# A nanobody against the helix and strands of an anti-sigma factor

A site where a helix runs alongside β-strands poses a mixed chemical problem. Nonpolar side chains lie among charged residues and backbone groups, and a binder has to fit this uneven surface while compensating for the water it displaces. Here the target was an anti-sigma regulatory factor (Ser/Thr protein kinase) from Rugosimonospora, possibly a single domain of it, and the binder was a nanobody. All structures and changes in binding described here were computed, and none was measured.

Target sequence: MASGSANWQEPPFVTMQRLTATDLDRVRQLITRITGLAGLEPDRVARLTLAVNEIATNAIQHGGGEAGVTIQIEADQVVIEVNDTGPGIPTDIAVDLPEPEATHGRGLWLANQLCDEVQLRSGATGTLVRLVMALA

Starting nanobody: QVQLQESGGGLVQPGGSLRLSCTASESSSNFFLDGWYRQISGKERELVARINVVGGKTDYSDSVKGRFTITRDNTKNTVYLQMNSLKRGDTAVYYCNAYYVRDLELIEIWGQGTQVTVSS

Here is the predicted structure of the unmutated complex.
């Protein structure tokens, strides 16, 4: 068993829950500051922040008005996860190239252009988008 | 409320060594330790050393590279600054700095400081 405490032995992370559209400005500011403190270069901070904003906006719009955001700082990367509890987004459509008529795909396409890696997981309990930026 | 407690300062001769400690009074998963800063009398507070909370990546000011080492002991919620080959110019109050998140705001906190005096 790992040491078990939710303290300094685990990767630090911030969990923000029940976010609405009115929270997004503050969420962007927090992500910018935390990821910068973690050592992500300014242009990559800006790219990640924009991607998170687009993904979180989509999550709020399609997930019942609320979304969650988690920030994790790992040894070689920053990981941000955005989730909602809505019915989910069809994952078989493609993260790489959104269809013109797929309303959720534009944010995912943009995130793929801005971030080192984007992963999508969708199911009955909601949708999770995982955004990764390497710490060079 | 979270507080930082620095210790380990004191009077030392040039060439000597000291080890500073910074311990958080309460643990929290939303807590991000930045590192050590110092304030030389009459000057602005300046960075000494930073450590990434997860990866152990470090950043040192040019004036201390090769002489100071920052480390972290997660089992004690403590960050250390090992200071070797101390010079008179290292005399300062040394501060530990951290951040935590509350209500979607990043809050900066500082320790009370610990005096390091290098004098013969």

Residues are numbered sequentially along each chain, without an antibody numbering scheme.

## The CDR loops across the helix and strands

The first mutant, N52I+L104W, ranked higher than the starting nanobody, for which no reliable binding mode had been found. Binder Ile52 in CDR2 rested against target Ala38, while Trp104 in CDR3 lay across target Met16, Leu19, Asp23 and Arg26. A broad indole can cover both nonpolar residues and the aliphatic stems of charged ones, although either substitution could have supplied the gain. This mutant became the current lead.

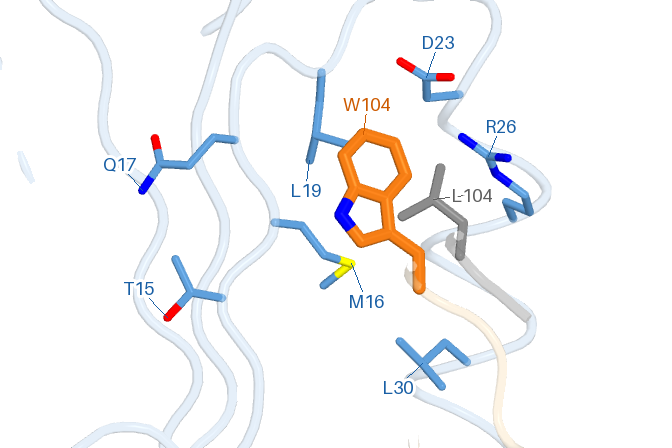
L104W near target Met16, Leu19, Asp23 and Arg26, with the old side chain in gray, the new one in orange and target residues in blue. In every panel, a dashed line is a polar contact in that particular model; some don't hold up in repeat predictions, and the text doesn't count them.

Y99E+V101T, both in CDR3, was predicted to impair binding and was dropped. In the current lead, Tyr99 contacted target Leu37, and Val101 sat among target Phe13, Val14 and Leu30. The mutant could not be placed with confidence. Bringing a carboxylate and a hydroxyl to these nonpolar partners probably carried a desolvation cost, but their separate effects were unknown.

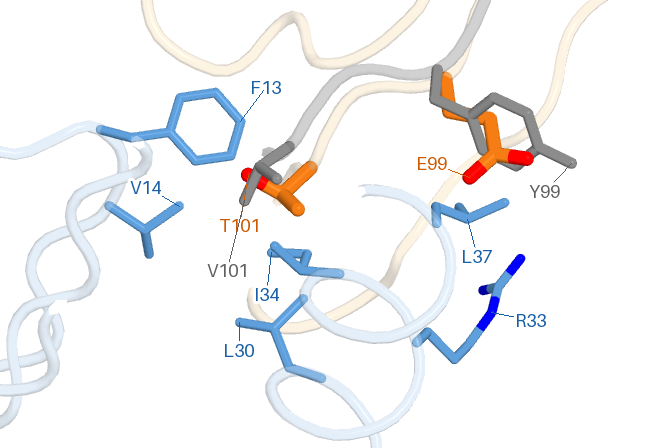
Y99E+V101T laid onto the earlier design's pose, near target Phe13, Val14, Leu30 and Leu37.

In CDR1, F32Y scored far below the current lead. Binder Phe32 had bridged the target's helix (Ile34, Leu37 and Ala38) and strands (Phe13 and Ile73), whereas tyrosine left the binding mode uncertain. The only difference was a hydroxyl, which suggested that this hydrophobic patch lacked either room or a hydrogen-bond partner for it. Phe32 stayed.

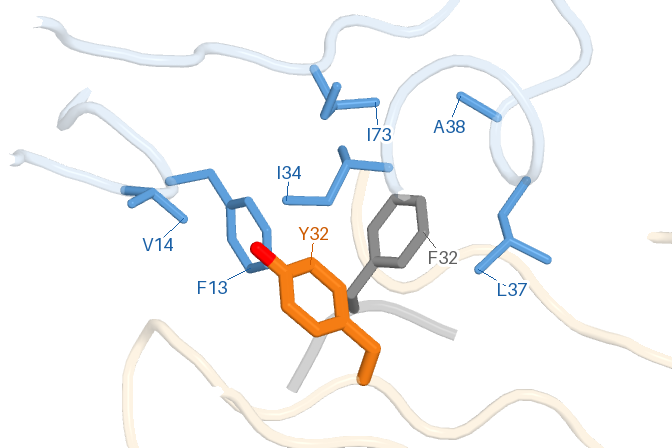
F32Y superposed on the earlier design's pose, among target Phe13, Ile34, Leu37, Ala38 and Ile73.

V54P+Y99F was predicted to improve binding greatly and became the current lead. In CDR2, Val54 had only grazed target Ile73, whereas Pro54 packed against both Ile73 and Phe13. Binder Phe99 kept the contact that tyrosine had made with target Leu37. Proline may have set the loop in a useful shape, and removing the hydroxyl may have suited the neighboring leucine, but the credit could not be divided.

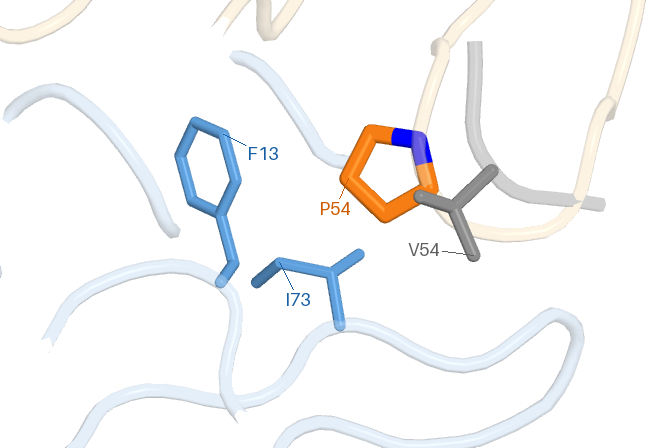
V54P beside target Phe13 and Ile73.

The mutant F31L+G55N ranked much lower and was discarded. Binder Phe31 had made only glancing contact with target Phe13, as had Gly55 with target Ile73, yet no dependable complex emerged once they were replaced. Such marginal contacts did not explain the loss, and an effect on the shape of CDR1 or CDR2 was one possibility.

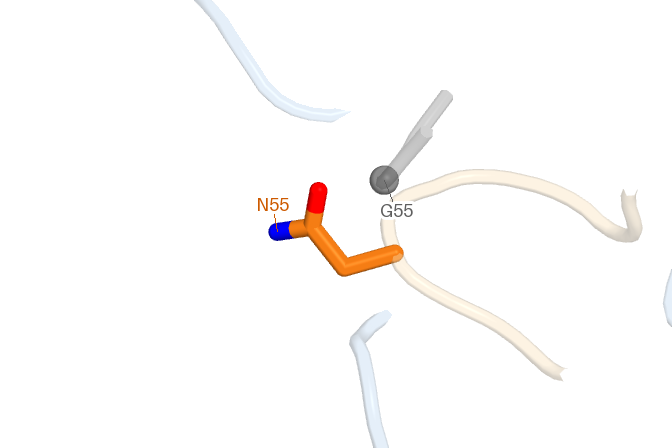
G55N, with no target residue close enough to be drawn.

I52W was expected to be a weaker binder than the current lead, so Ile52 was retained. Isoleucine's packing against target Ala38 gave way to a hydrogen bond between the tryptophan and the backbone of target Leu37. The new bond apparently did not make up for losing a compact nonpolar fit at the end of the helix.

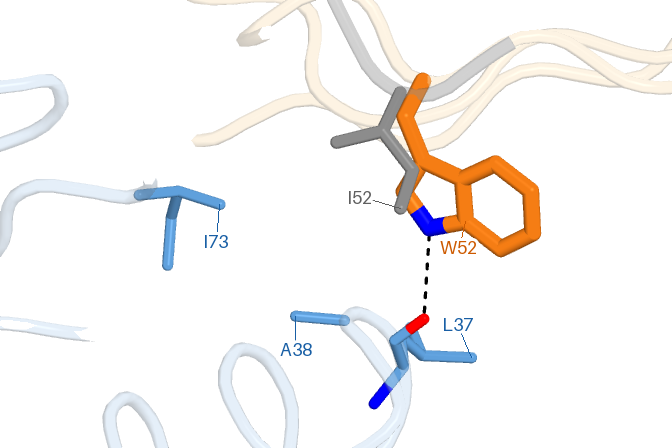
I52W near target Leu37, Ala38 and Ile73.

The CDR1 substitution D34M was predicted to stabilize the complex and joined the current lead. Neither aspartate nor methionine at this binder position touched the target consistently, so the contacts offered no explanation. Methionine may have supported the neighboring loops, or removing a charge near a nonpolar interface may have helped.

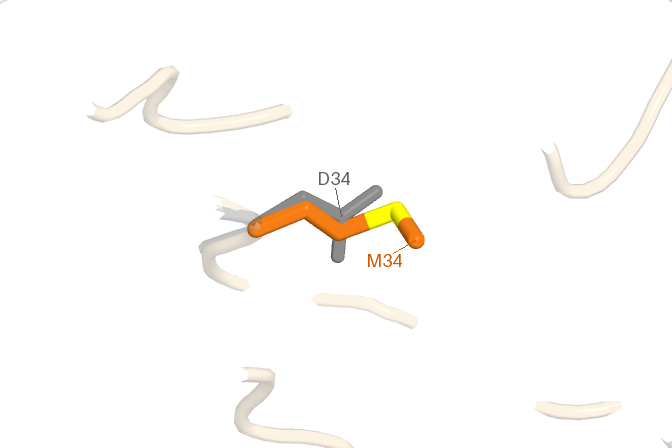
D34M, with no target residue near enough to appear.

I52V+W104Y scored below the current lead and was not kept. Binder Val52 lost the packing against target Ala38 and merely brushed Ile73. Binder Tyr104 still covered target Met16, Leu19 and Arg26 and added a hydrogen bond to the backbone of Gln17, but it no longer reached Asp23. Both side chains had become smaller, so reduced packing at either position could have outweighed the added bond.

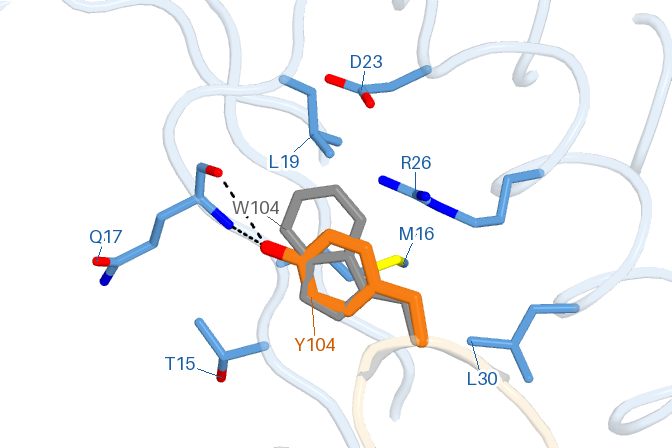
W104Y alongside target Met16, Gln17, Leu19, Asp23 and Arg26.

## The helix face from Arg33 to Ala38

F32Y+L106I was predicted to impair binding severely and was set aside. In the current lead, Phe32 contacted target Phe13, Ile34, Leu37 and Ala38. Leu106 in CDR3 lay against target Arg33 and Ile34, with its backbone hydrogen-bonded to Arg33. The mutant had no well-defined placement. Since F32Y alone had done similar damage earlier, this result said little about isoleucine at position 106.

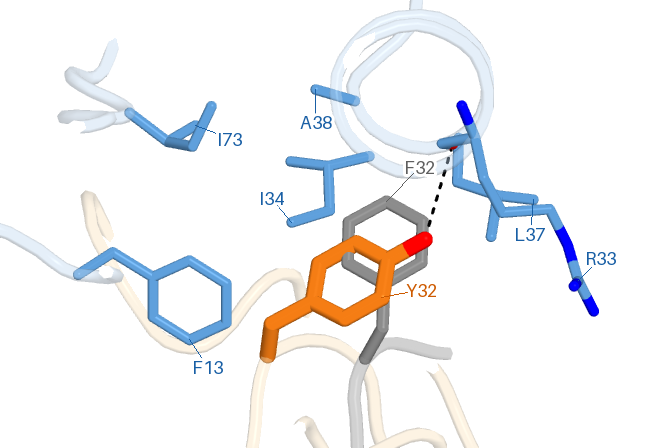
F32Y with target Phe13, Arg33, Ile34, Leu37, Ala38 and Ile73.

With F32Q, the nanobody ranked lower, and the current lead again kept phenylalanine. Binder Gln32 still touched target Phe13 but gave up the helix residues Ile34, Leu37 and Ala38, and binder Pro54 lost its own contact with Phe13. Together with the tyrosine result, this suggested that the patch preferred a wholly nonpolar side chain. Flexibility may have made the amide less disruptive than a hydroxyl fixed on a rigid ring.

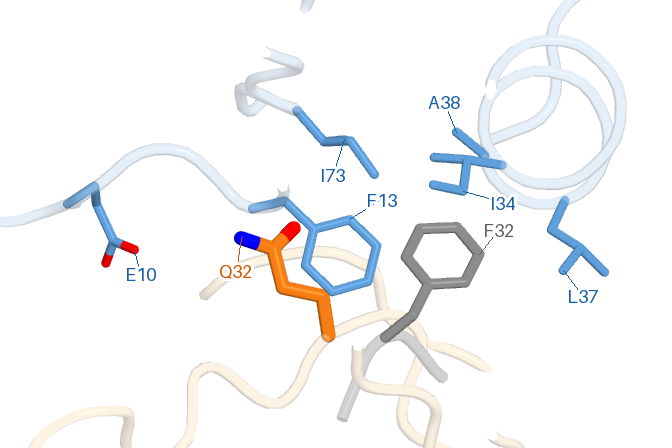
F32Q among target Phe13, Ile34, Leu37, Ala38 and Ile73.

K57R, in CDR2, left predicted binding essentially unchanged and was not adopted. Binder Lys57 had skimmed target Ala38 and Ala75, while arginine formed a hydrogen bond to the Ala38 backbone. The positive charge was preserved, and a bond at the rim of an interface may be worth little more than the bond to water that it replaces.

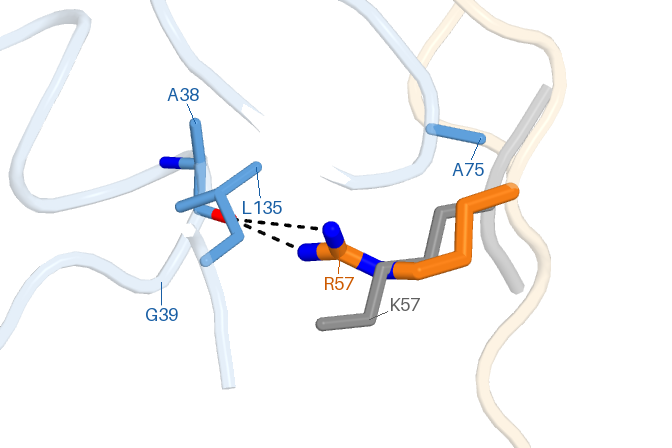
K57R near target Ala38, Gly39, Ala75 and Leu135.

L106T was predicted to destabilize the complex markedly, so leucine remained. Binder Thr106 still touched target Arg33, but the backbone hydrogen bond to that residue and the packing against target Ile34 were both gone. A contact gained between binder Phe32 and target Ile73 did not compensate. The shorter, polar, β-branched threonine probably could not fill leucine's space or hold the CDR3 backbone in the same place.

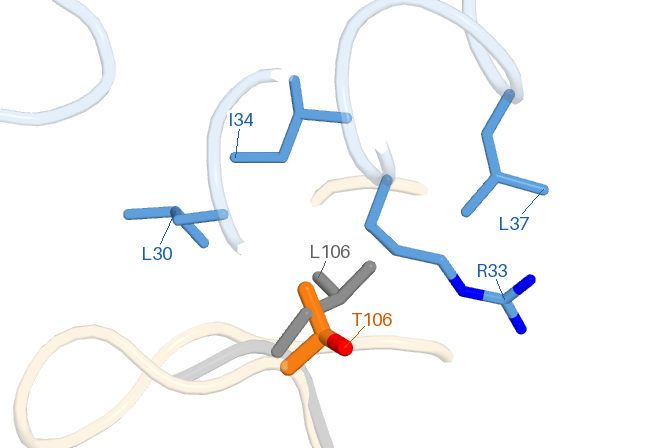
L106T facing target Leu30, Arg33, Ile34 and Leu37.

## The CDR2 turn beside Phe13 and Ile73

G55K was expected to be a much weaker binder and was not carried forward. Binder Gly55 had lightly touched target Ile73, Glu74 and Ala75. Lysine packed against Glu74 and Ala75, but the adjacent binder Pro54 lost its contact with Ile73. Even with an acidic partner nearby, adding a side chain appeared to disturb the turn. Glycine allows backbone angles that other residues resist, which might also have mattered in F31L+G55N.

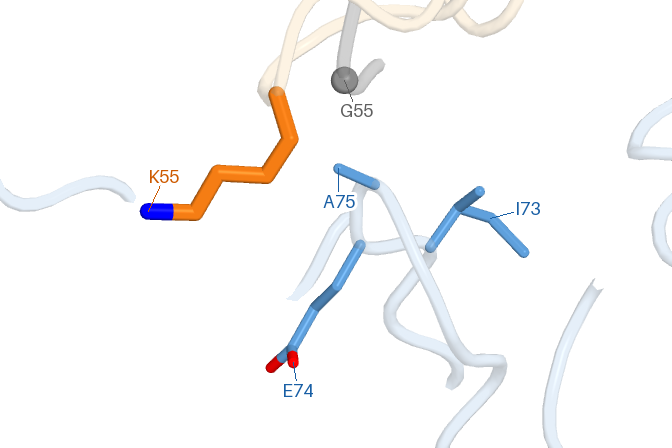
G55K next to target Ile73, Glu74 and Ala75.

P54E ranked lower than the current lead, which kept its proline. Glutamate contacted the same target residues, Phe13 and Ile73, so a change of partners could not account for the result. Plausible causes were a charge placed against nonpolar side chains and the loss of proline's restraint on the loop.

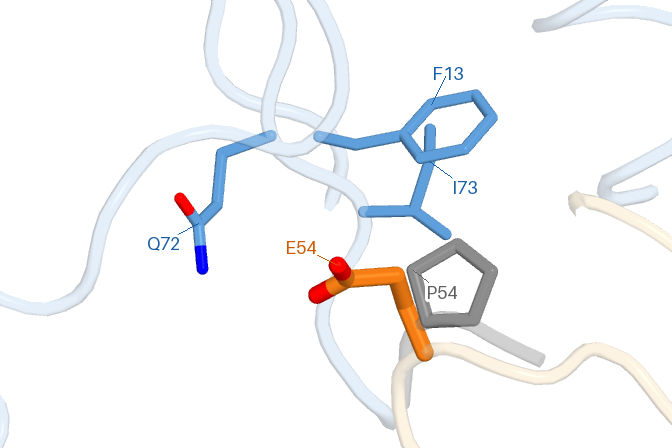
P54E beside target Phe13, Gln72 and Ile73.

P54V+L106P scored far below the current lead and was rejected. Binder position 54 moved from target Phe13 and Ile73 to Pro11 and Pro12, while position 106 traded its contacts with target Arg33 and Ile34 for Leu30. Target Arg33 instead met binder Phe99 and formed a salt bridge with binder Glu108. Meanwhile, binder Asn30 lost its packing against target Phe13, and Trp104 lost target Asp23.

These scattered changes suggested that the nanobody had shifted on the target. Proline lacks a backbone NH and restricts the main chain, so it may have been incompatible with the hydrogen bond at position 106. The return to valine at 54 could also have contributed.

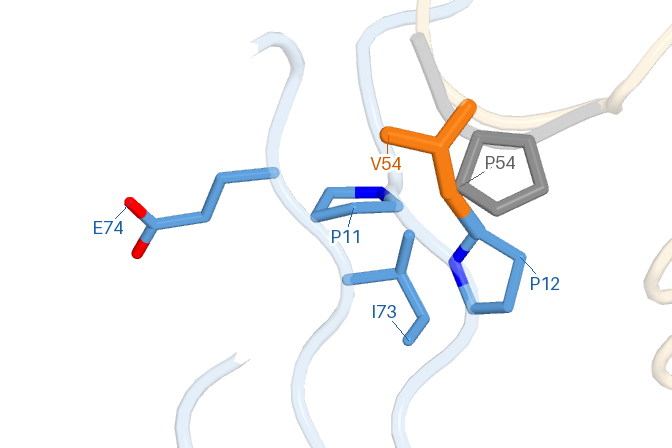
P54V, with the old binder laid onto the new pose, near target Pro11, Pro12, Ile73 and Glu74.

## The whole interface

The best design overall carried D34M+N52I+V54P+Y99F+L104W. It ranked far higher than the starting nanobody, and its interface was predicted with confidence.

Final nanobody: QVQLQESGGGLVQPGGSLRLSCTASESSSNFFLMGWYRQISGKERELVARIIVPGGKTDYSDSVKGRFTITRDNTKNTVYLQMNSLKRGDTAVYYCNAFYVRDWELIEIWGQGTQVTVSS

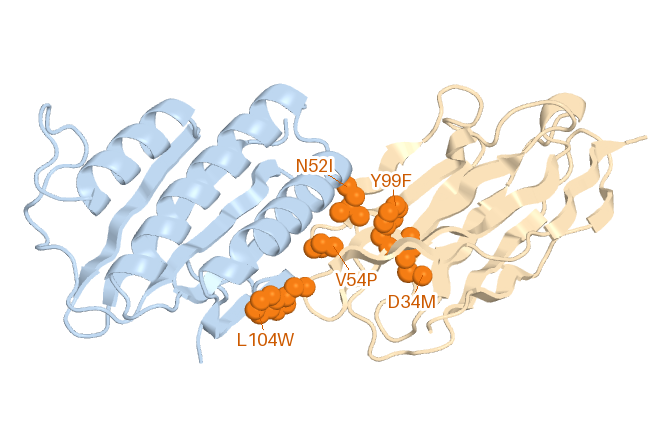
The whole final complex, with the target in pale blue, the binder in pale orange and the side chains that differ from the start as orange spheres.

The predictions favored a largely nonpolar binder surface spanning the target's helix and strands. At its center, Phe32 met target Phe13, Ile34, Leu37 and Ala38, while Leu106 packed against target Arg33 and Ile34 and made a backbone hydrogen bond to Arg33. In CDR2, they favored an aliphatic Ile52 against target Ala38, a compact Pro54 against target Phe13 and Ile73, and glycine at 55. Single substitutions supported each of these preferences, as well as methionine over aspartate at binder position 34, away from direct contact.

Evidence for the rest of CDR3 came only from paired substitutions. It pointed to a nonpolar ring at 99 against target Leu37, a small hydrophobe at 101 against target Phe13 and Val14, and a broad aromatic at 104 over target Met16, Leu19, Asp23 and Arg26. Binder Asn30 and Arg50 hydrogen-bonded to the backbones of target Phe13 and Leu37, respectively, but were never varied.

The predictions disfavored polar or charged groups on the hydrophobic patch, even a single hydroxyl at binder position 32, along with tryptophan at 52, lysine at 55 and threonine at 106. Where a new hydrogen bond or salt bridge came at the expense of existing nonpolar packing, they favored keeping the packing.